Mutating a minibinder against a Deinococcus response regulator

The target is a response regulator from Deinococcus, with the sequence: MSPATGTQTQIQTQPHHVLLVDDSHGDAFLMESCIELAGVSLQLSVALDGVEALEFLARERQEGRQPELMLLDLNMPRMNGFEVLESLRNTQDYQDLWVVVLTTSNTQIDRARARALGTDIFITKPFGLAETTQLLRKIEAALQGQLPWAELQTPPA

The starting binder is: QRRFPLPPFKSPEELLVLLRYFFPDSDSMRRLVDEIEEGLDSGDNSPTFRVLKDRLREYLDRQ

Predicted starting complex, target first:
């Protein structure tokens, strides 16, 4: 029983809500563009630093609309990504939130620090449109329960 | 009221110049633009070009 190809039978399913925490307007622009290019069912909210991210999470939690996933850059002014991770792990309010580090860093020190603060997934920001599109499709699949989250991990160099 | 000249989005090269200009502090944007400039095959990049162009126009209209 297949719907017609032009029928969007799942358009009523809500897109997966993702919070990108990154201080770069250009990186946010790029991520939004790649979501459209990949055709993935993701809704992106953007916070430009760790303070804004924590305020966003608190507000959305109070309204029952928390995002499913945070993509967190480590290098930000005011409150960096490690400080965000520490704040999240000092409370039990966000147990249902997946936190994935998405950053330009690829050092073992940064990986070890993020893991010690409770994140299991560390992704070096992809280079190129094809790699970014592939990452977004994997994120969608993981959110749908169709791909293990470990498949998103960037291997150490 | 912010005024931007209408960008001449006639080619990928012109779009890349504008992306560098409007997002000078984005390392991810710089890497992307450099990759496109360094010569992927000359295949049809129309969907990529169209999406980036349309989103840049939308971004500038909302600023």
């Amino acid at each position: 029983m297949s719907p017609a190809t032009g029928t969007q039978t799942q358009i009523q399913t809500q897109p997966h809500h993702v919070l990108l925490v990154d201080d770069s307007h250009g990186d946010a622009f790029l991520m939004e563009s790649c979501i459209e290019l990949a055709g993935v069912s993701l809704q992106l909210s953007v916070a430009l630093d760790g303070v804004e991210a924590l305020e966003f999470l608190a507000r959305e939690r109070q309204e029952g609309r928390q995002p499913e996933l945070m993509l967190l850059d480590l290098n930000m002014p005011r409150m960096n990504g490690f400080e965000v991770l520490e704040s999240l792990r000092n409370t039990q309010d966000y147990q249902d939130l997946w936190v994935v580090v998405l950053t330009t860093s690829n050092t073992q020190i940064d990986r070890a620090r993020a893991r010690a603060l409770g994140t299991d997934i560390f992704i070096t920001k992809p280079f190129g449109l094809a790699e970014t599109t592939q990452l977004l499709r994997k994120i969608e699949a993981a959110l749908q329960g169709q791909l293990p989250w470990a498949e998103l991990q960037t291997p150490p160099a | 009221q912010r005024r931007f000249p209408l960008p001449p989005f006639k080619s990928p090269e012109e779009l890349l110049v504008l992306l560098r200009y409007f997002f000078p502090d984005s390392d991810s944007m710089r890497r992307l633009v450099d990759e496109i400039e360094e010569g992927l095959d000359s295949g049809d990049n129309s969907p990529t070009f169209r999406v980036l162009k349309d989103r840049l126009r939308e971004y500038l209209d909302r600023q």

All structures and binding effects described here are computed, not measured.

The first round mutates binder Phe23 to Tyr and Arg55 to Pro, which presumably makes the binder far inferior to its parent, the best design so far, in predicted binding. In the parent, loop residue Phe23 rests on target His25, Gly26 and Phe29, while Arg55, in helix 3, lies against target Phe29 and Ser33 and forms salt bridges with Glu32 and Glu36. The variant cannot be placed reliably. Proline removes the charge and may distort the helix, although Tyr23 could also contribute.

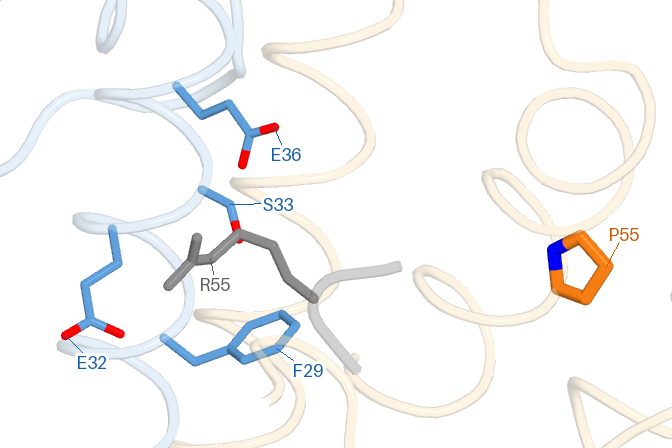
Arg55 to Pro, overlaid on the parent's pose near target Phe29, Glu32, Ser33 and Glu36, with the old side chain gray, the new one orange and target residues blue. Here and below, any dashes link polar atoms that lie close in one sampled model; the text follows the consensus of the predictions, so the two can differ.

If Phe23 is mutated to Ser and Ser26 to Ile, predicted binding is comparable. Ser23 only grazes target Ser24, and Ile26 trades a hydrogen bond with target Asp27 for contact with His25. The binder shifts, bringing its Leu16 against target Phe29, Leu30 and Leu129, which may offset the losses. The parent is retained.

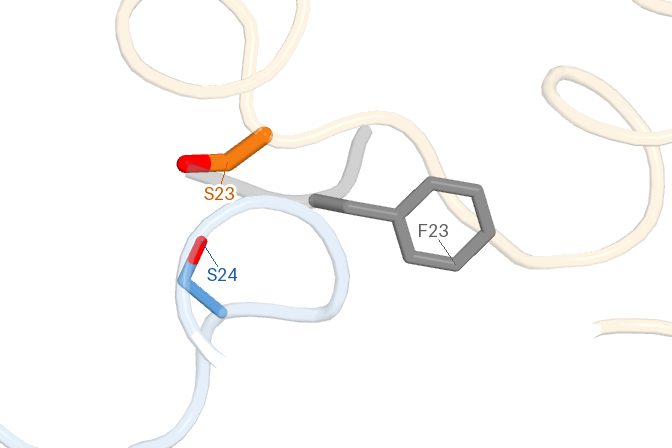
Phe23 to Ser near target Ser24, with the old binder overlaid on the new pose.

Relative to the parent, Val51 to Glu with Leu52 to Phe greatly weakens the predicted association. Val51, in helix 3, sits against target Ser33, Glu36 and Leu37, while Leu52 only brushes Phe29 and Ser33. No dependable pose emerges. A carboxylate may be repelled by target Glu36, and the larger ring may crowd the interface.

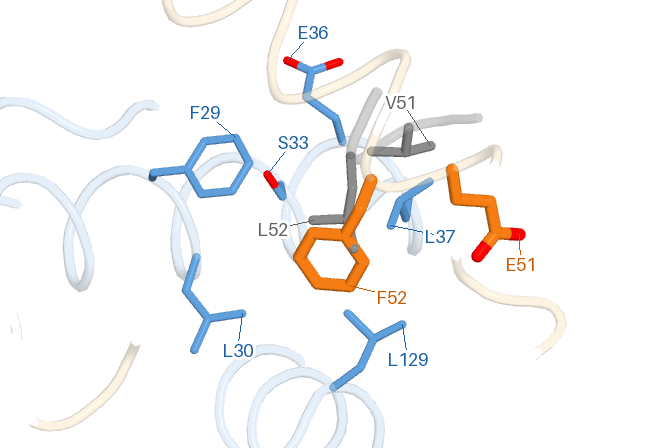
Val51 to Glu and Leu52 to Phe beside target Phe29, Ser33, Glu36 and Leu37.

Following Leu32 to Ile and Leu56 to Ile, the binder is expected to bind less tightly. Leu32, in helix 2, meets target Leu30 and Leu129, and Leu56, in helix 3, meets target Phe29. The variant's position is uncertain. Isoleucine is similarly hydrophobic but branches nearer the backbone, which may fit poorly at either site.

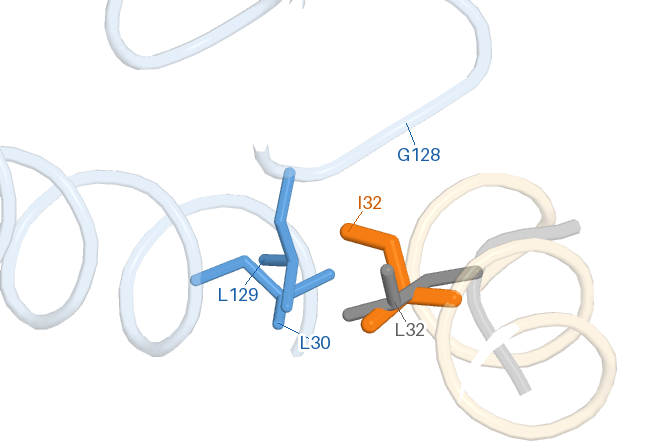
Leu32 to Ile near target Leu30, Gly128 and Leu129.

In predicted binding, Leu32 to Met alone makes the binder superior to the parent. Met32 keeps the contacts with target Leu30 and Leu129, while binder Thr48 loses Leu129. The contacts do not explain the gain, but a flexible, unbranched chain may settle better between the leucines. This variant becomes the parent.

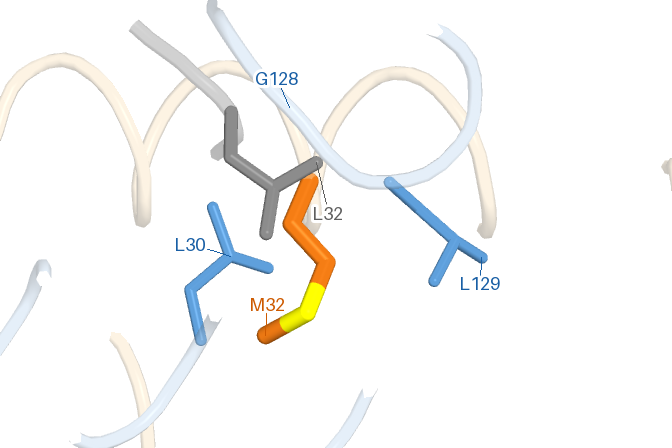
Leu32 to Met near target Leu30, Gly128 and Leu129.

With Asp54 to Arg and Tyr59 to Phe, both in helix 3, modelled binding is better. Asp54 has no lasting contact, whereas Arg54 forms a salt bridge with target Glu36. Phe59 keeps target Phe29 and adds His25. Either charge pairing or improved ring packing could be responsible, and both mutations are carried forward.

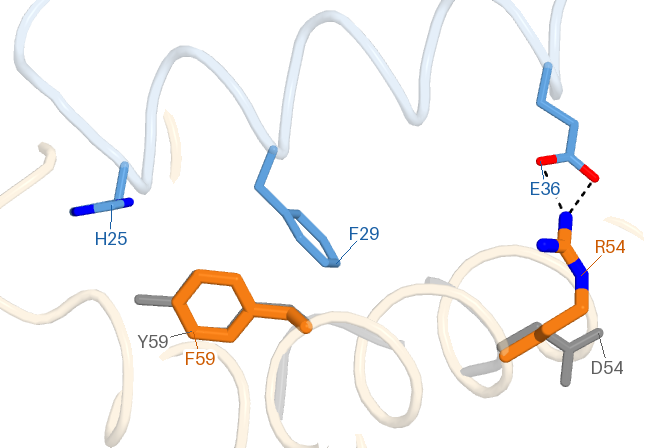
Asp54 to Arg and Tyr59 to Phe with target His25, Phe29 and Glu36.

Mutating Phe23 to Ser and Arg55 to Glu sharply weakens the computed association. No reliable pose remains, with the ring at 23 gone and an acid replacing the partner of target Glu32 and Glu36. Since Ser23 was tolerated in a different background, charge repulsion is the likelier cause.

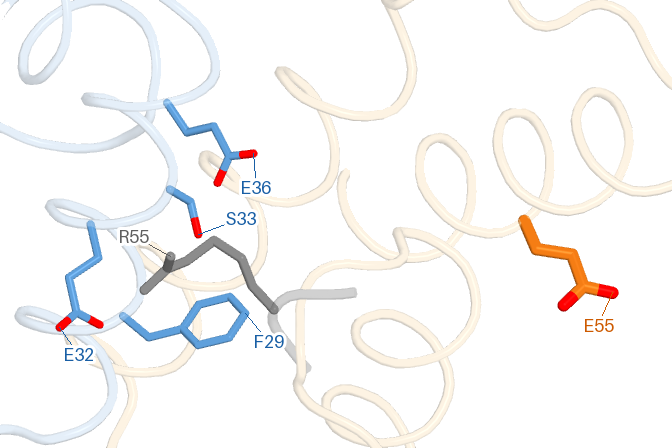
Arg55 to Glu, overlaid on the parent's pose near target Phe29, Glu32, Ser33 and Glu36.

After Ile36 to Tyr and Arg55 to Tyr, the binder is predicted to bind much less tightly. Binder Ile36, in helix 2, has no persistent target contact, and the variant finds no convincing placement. A rigid ring may suit the target's glutamates poorly at 55, or Tyr36 may disturb the binder's own fold.

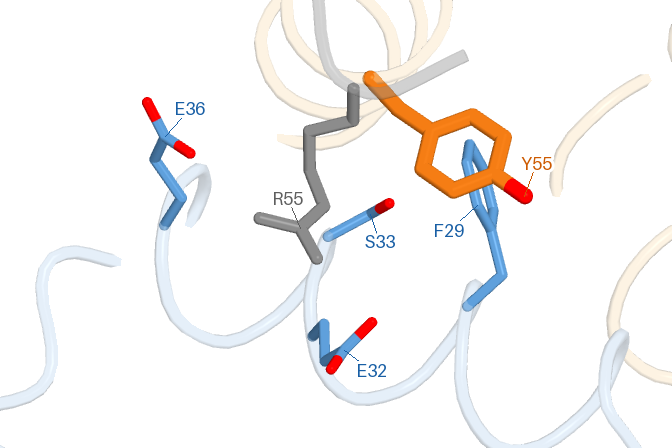
Arg55 to Tyr, overlaid on the parent's pose near target Phe29, Glu32, Ser33 and Glu36.

Ser26 to Asn with Met32 to Ile leaves the binder far inferior in predicted binding. Loop residue Asn26 preserves contacts with target Gly26 and Asp27 and adds a hydrogen bond to Ser24. Ile32 keeps target Leu30 and Leu129 and adds Gly128, while binder Met29 loses Gly26 and Arg31 loses Gly128. These exchanges hardly explain the drop, though Ile32 again appears in a poorer variant.

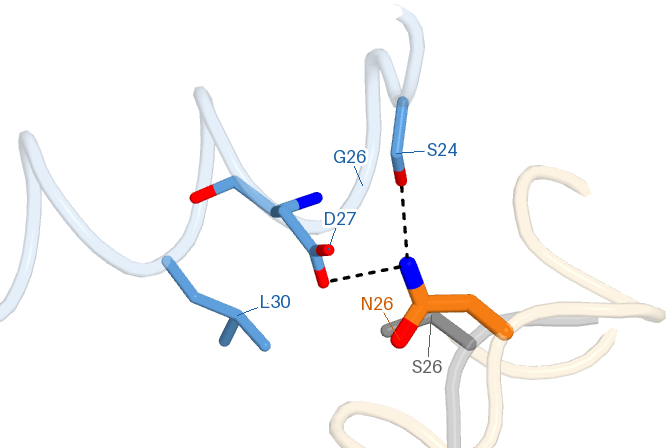
Ser26 to Asn near target Ser24, Gly26, Asp27 and Leu30.

If Ser28 in helix 2 is mutated to Asn, predicted binding is poorer. In this parent, Ser28 hydrogen-bonds to the backbone of target Gly128. Asn28 keeps that bond, adds one to the Pro126 backbone and touches Leu30 and Phe127. The added contacts leave the decline unexplained, and Ser28 stays.

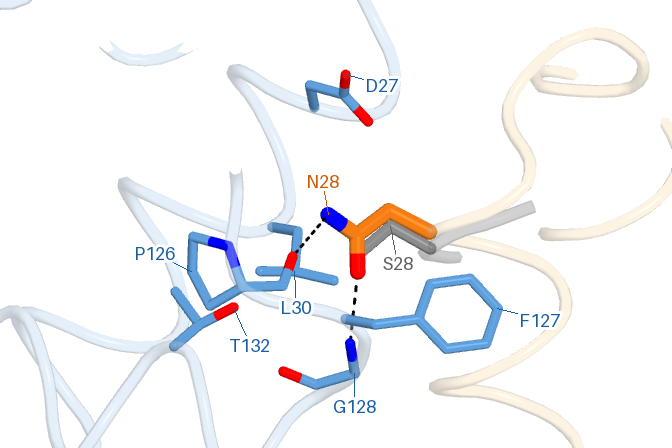
Ser28 to Asn near target Leu30, Pro126, Phe127 and Gly128.

Relative to the parent, Phe23 to Leu with Thr48 to Ser markedly weakens the modelled association. The variant has no trustworthy pose. Leucine may cover target His25, Gly26 and Phe29 less well than a flat ring, and serine lacks the methyl group that may help Thr48, in helix 3, rest on target Leu37.

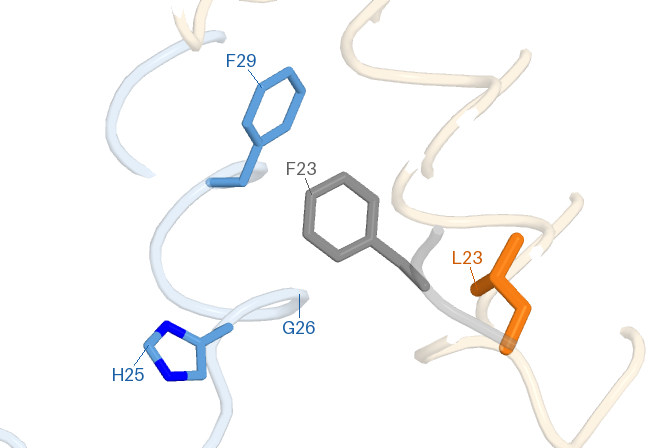
Phe23 to Leu, overlaid on the parent's pose near target His25, Gly26 and Phe29.

Following Met29 to Val and Asn45 to Ala, the binder is expected to bind more tightly. Val29, in helix 2, keeps target Gly26 but releases Phe29, which gains binder Leu52 and loses Phe59. Neither residue at 45 makes steady target contact. Repacking around target Phe29 may help, as may alanine's support of helix 3. Both mutations enter the parent.

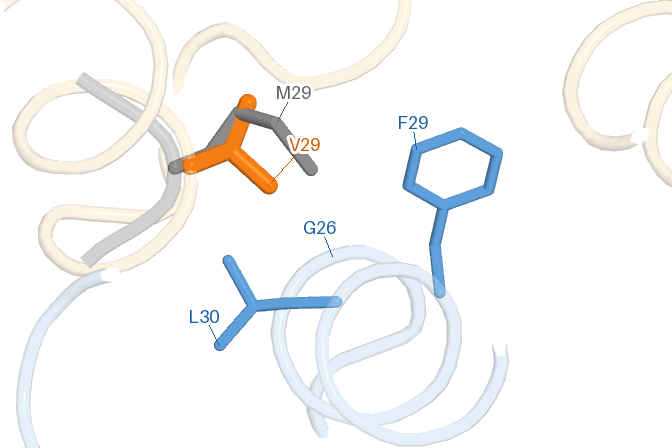
Met29 to Val near target Gly26, Phe29 and Leu30.

In predicted binding, Ser28 to Asn with Pro47 to Phe makes the binder superior. Asn28 keeps the bond to the target Gly128 backbone, touches Leu30 and Phe127, and hydrogen-bonds to Asp27, which binder Ser26 relinquishes along with Gly26. Phe47, in helix 3, lies against target Leu37, which proline scarcely reached. Asn28 alone fared worse earlier, so the gain may reflect Phe47 or the changed background. Both are kept.

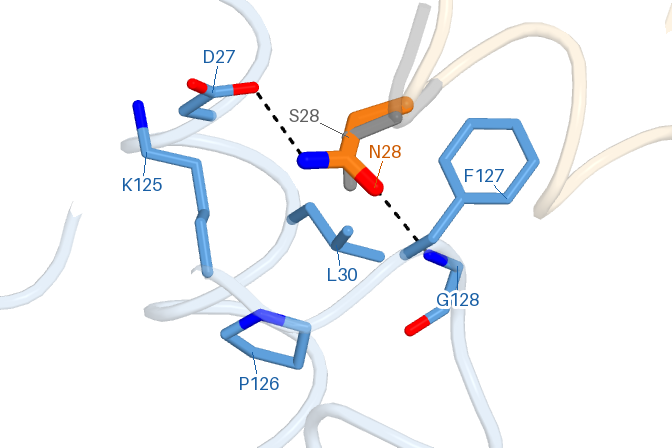
Ser28 to Asn near target Asp27, Leu30, Phe127 and Gly128.

If Leu52 is mutated to Val, computed binding is far poorer. Val52 still touches target Phe29, and binder Phe59 regains it, so the contacts offer no clear explanation. The shorter, branched side chain may fill the space less well or destabilize helix 3.

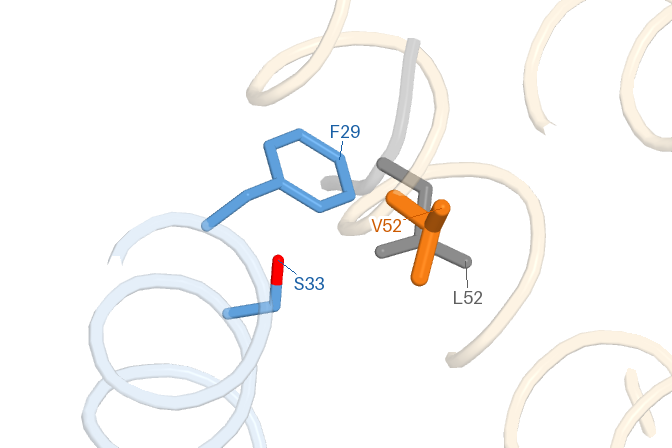
Leu52 to Val near target Phe29 and Ser33.

Arg31 to Lys with Arg55 to Gln leaves the predicted association essentially unaltered. Lys31, in helix 2, rests on target Phe127 and Gly128 as arginine does. Gln55 keeps target Phe29, Glu32 and Ser33 and replaces the Glu36 salt bridge with a hydrogen bond. A long polar side chain apparently suffices here, at least with Arg54 nearby. The parent stands.

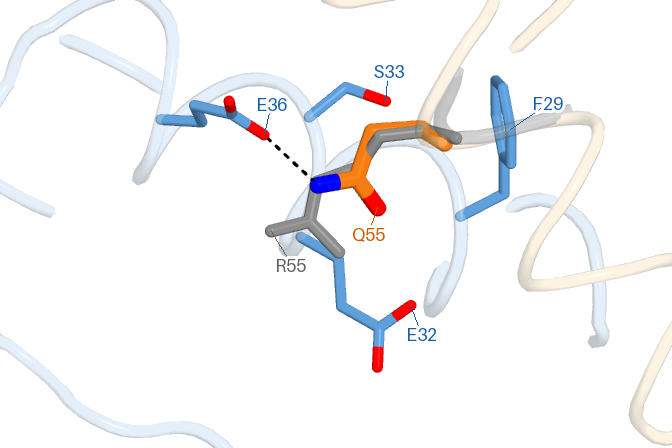
Arg55 to Gln near target Phe29, Glu32, Ser33 and Glu36.

Following Phe4 to Arg and Arg31 to Lys, the binder is predicted to bind about as tightly as the parent. Loop position 4 makes no sustained target contact with either residue, and Lys31 again preserves contact with target Phe127 and Gly128. Neither mutation is adopted.

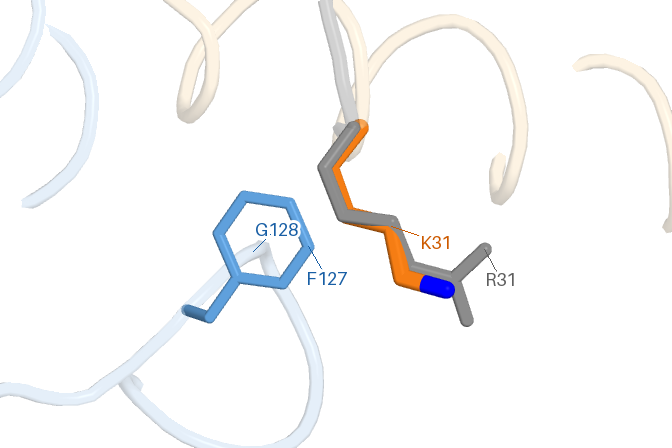
Arg31 to Lys near target Phe127 and Gly128.

The best design carries Asn28, Val29, Met32, Ala45, Phe47, Arg54 and Phe59. It is predicted to bind far better than the starting binder, with a confidently modelled interface, and its sequence is: QRRFPLPPFKSPEELLVLLRYFFPDSDNVRRMVDEIEEGLDSGDASFTFRVLKRRLREFLDRQ

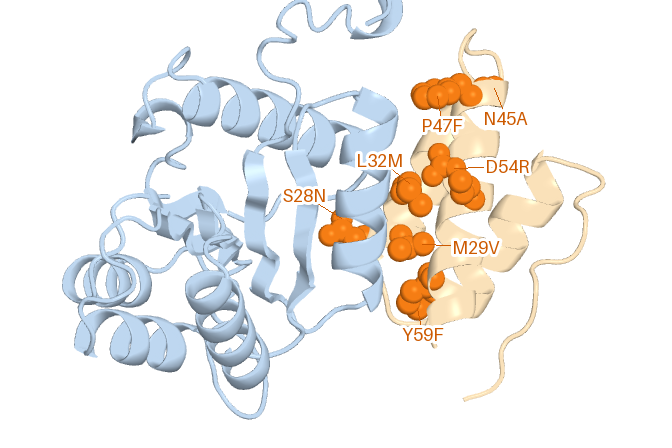
The final complex, with the target pale blue, the binder pale orange and side chains that differ from the start as orange spheres.

The predictions favor hydrophobic cover for the target's helical face. Binder Leu19, Phe23, Met32, Leu52 and Leu56 surround target Phe29, with Met32 also reaching Leu30 and Leu129. Binder Val29 and Phe59 meet target Gly26 and His25 respectively, while Phe47, Thr48 and Val51 cover Leu37. At the polar edges, the favored design sets Arg54 and a long Arg or Gln at 55 against target Glu36. It engages the target's loop around Gly128 and the following helix through Asn28, Arg or Lys at 31, and backbone hydrogen bonds from Glu35 to target Leu129 and Ala130, although the value of Asn28 depends on context.

The clearest mutation to avoid is Leu52 to Val. Paired mutations also argue, less directly, against Ile at 32, acids at 51 or 55, and Pro or Tyr at 55. Phe23 is safest kept, since its loss is tolerated only where the binder shifts its pose.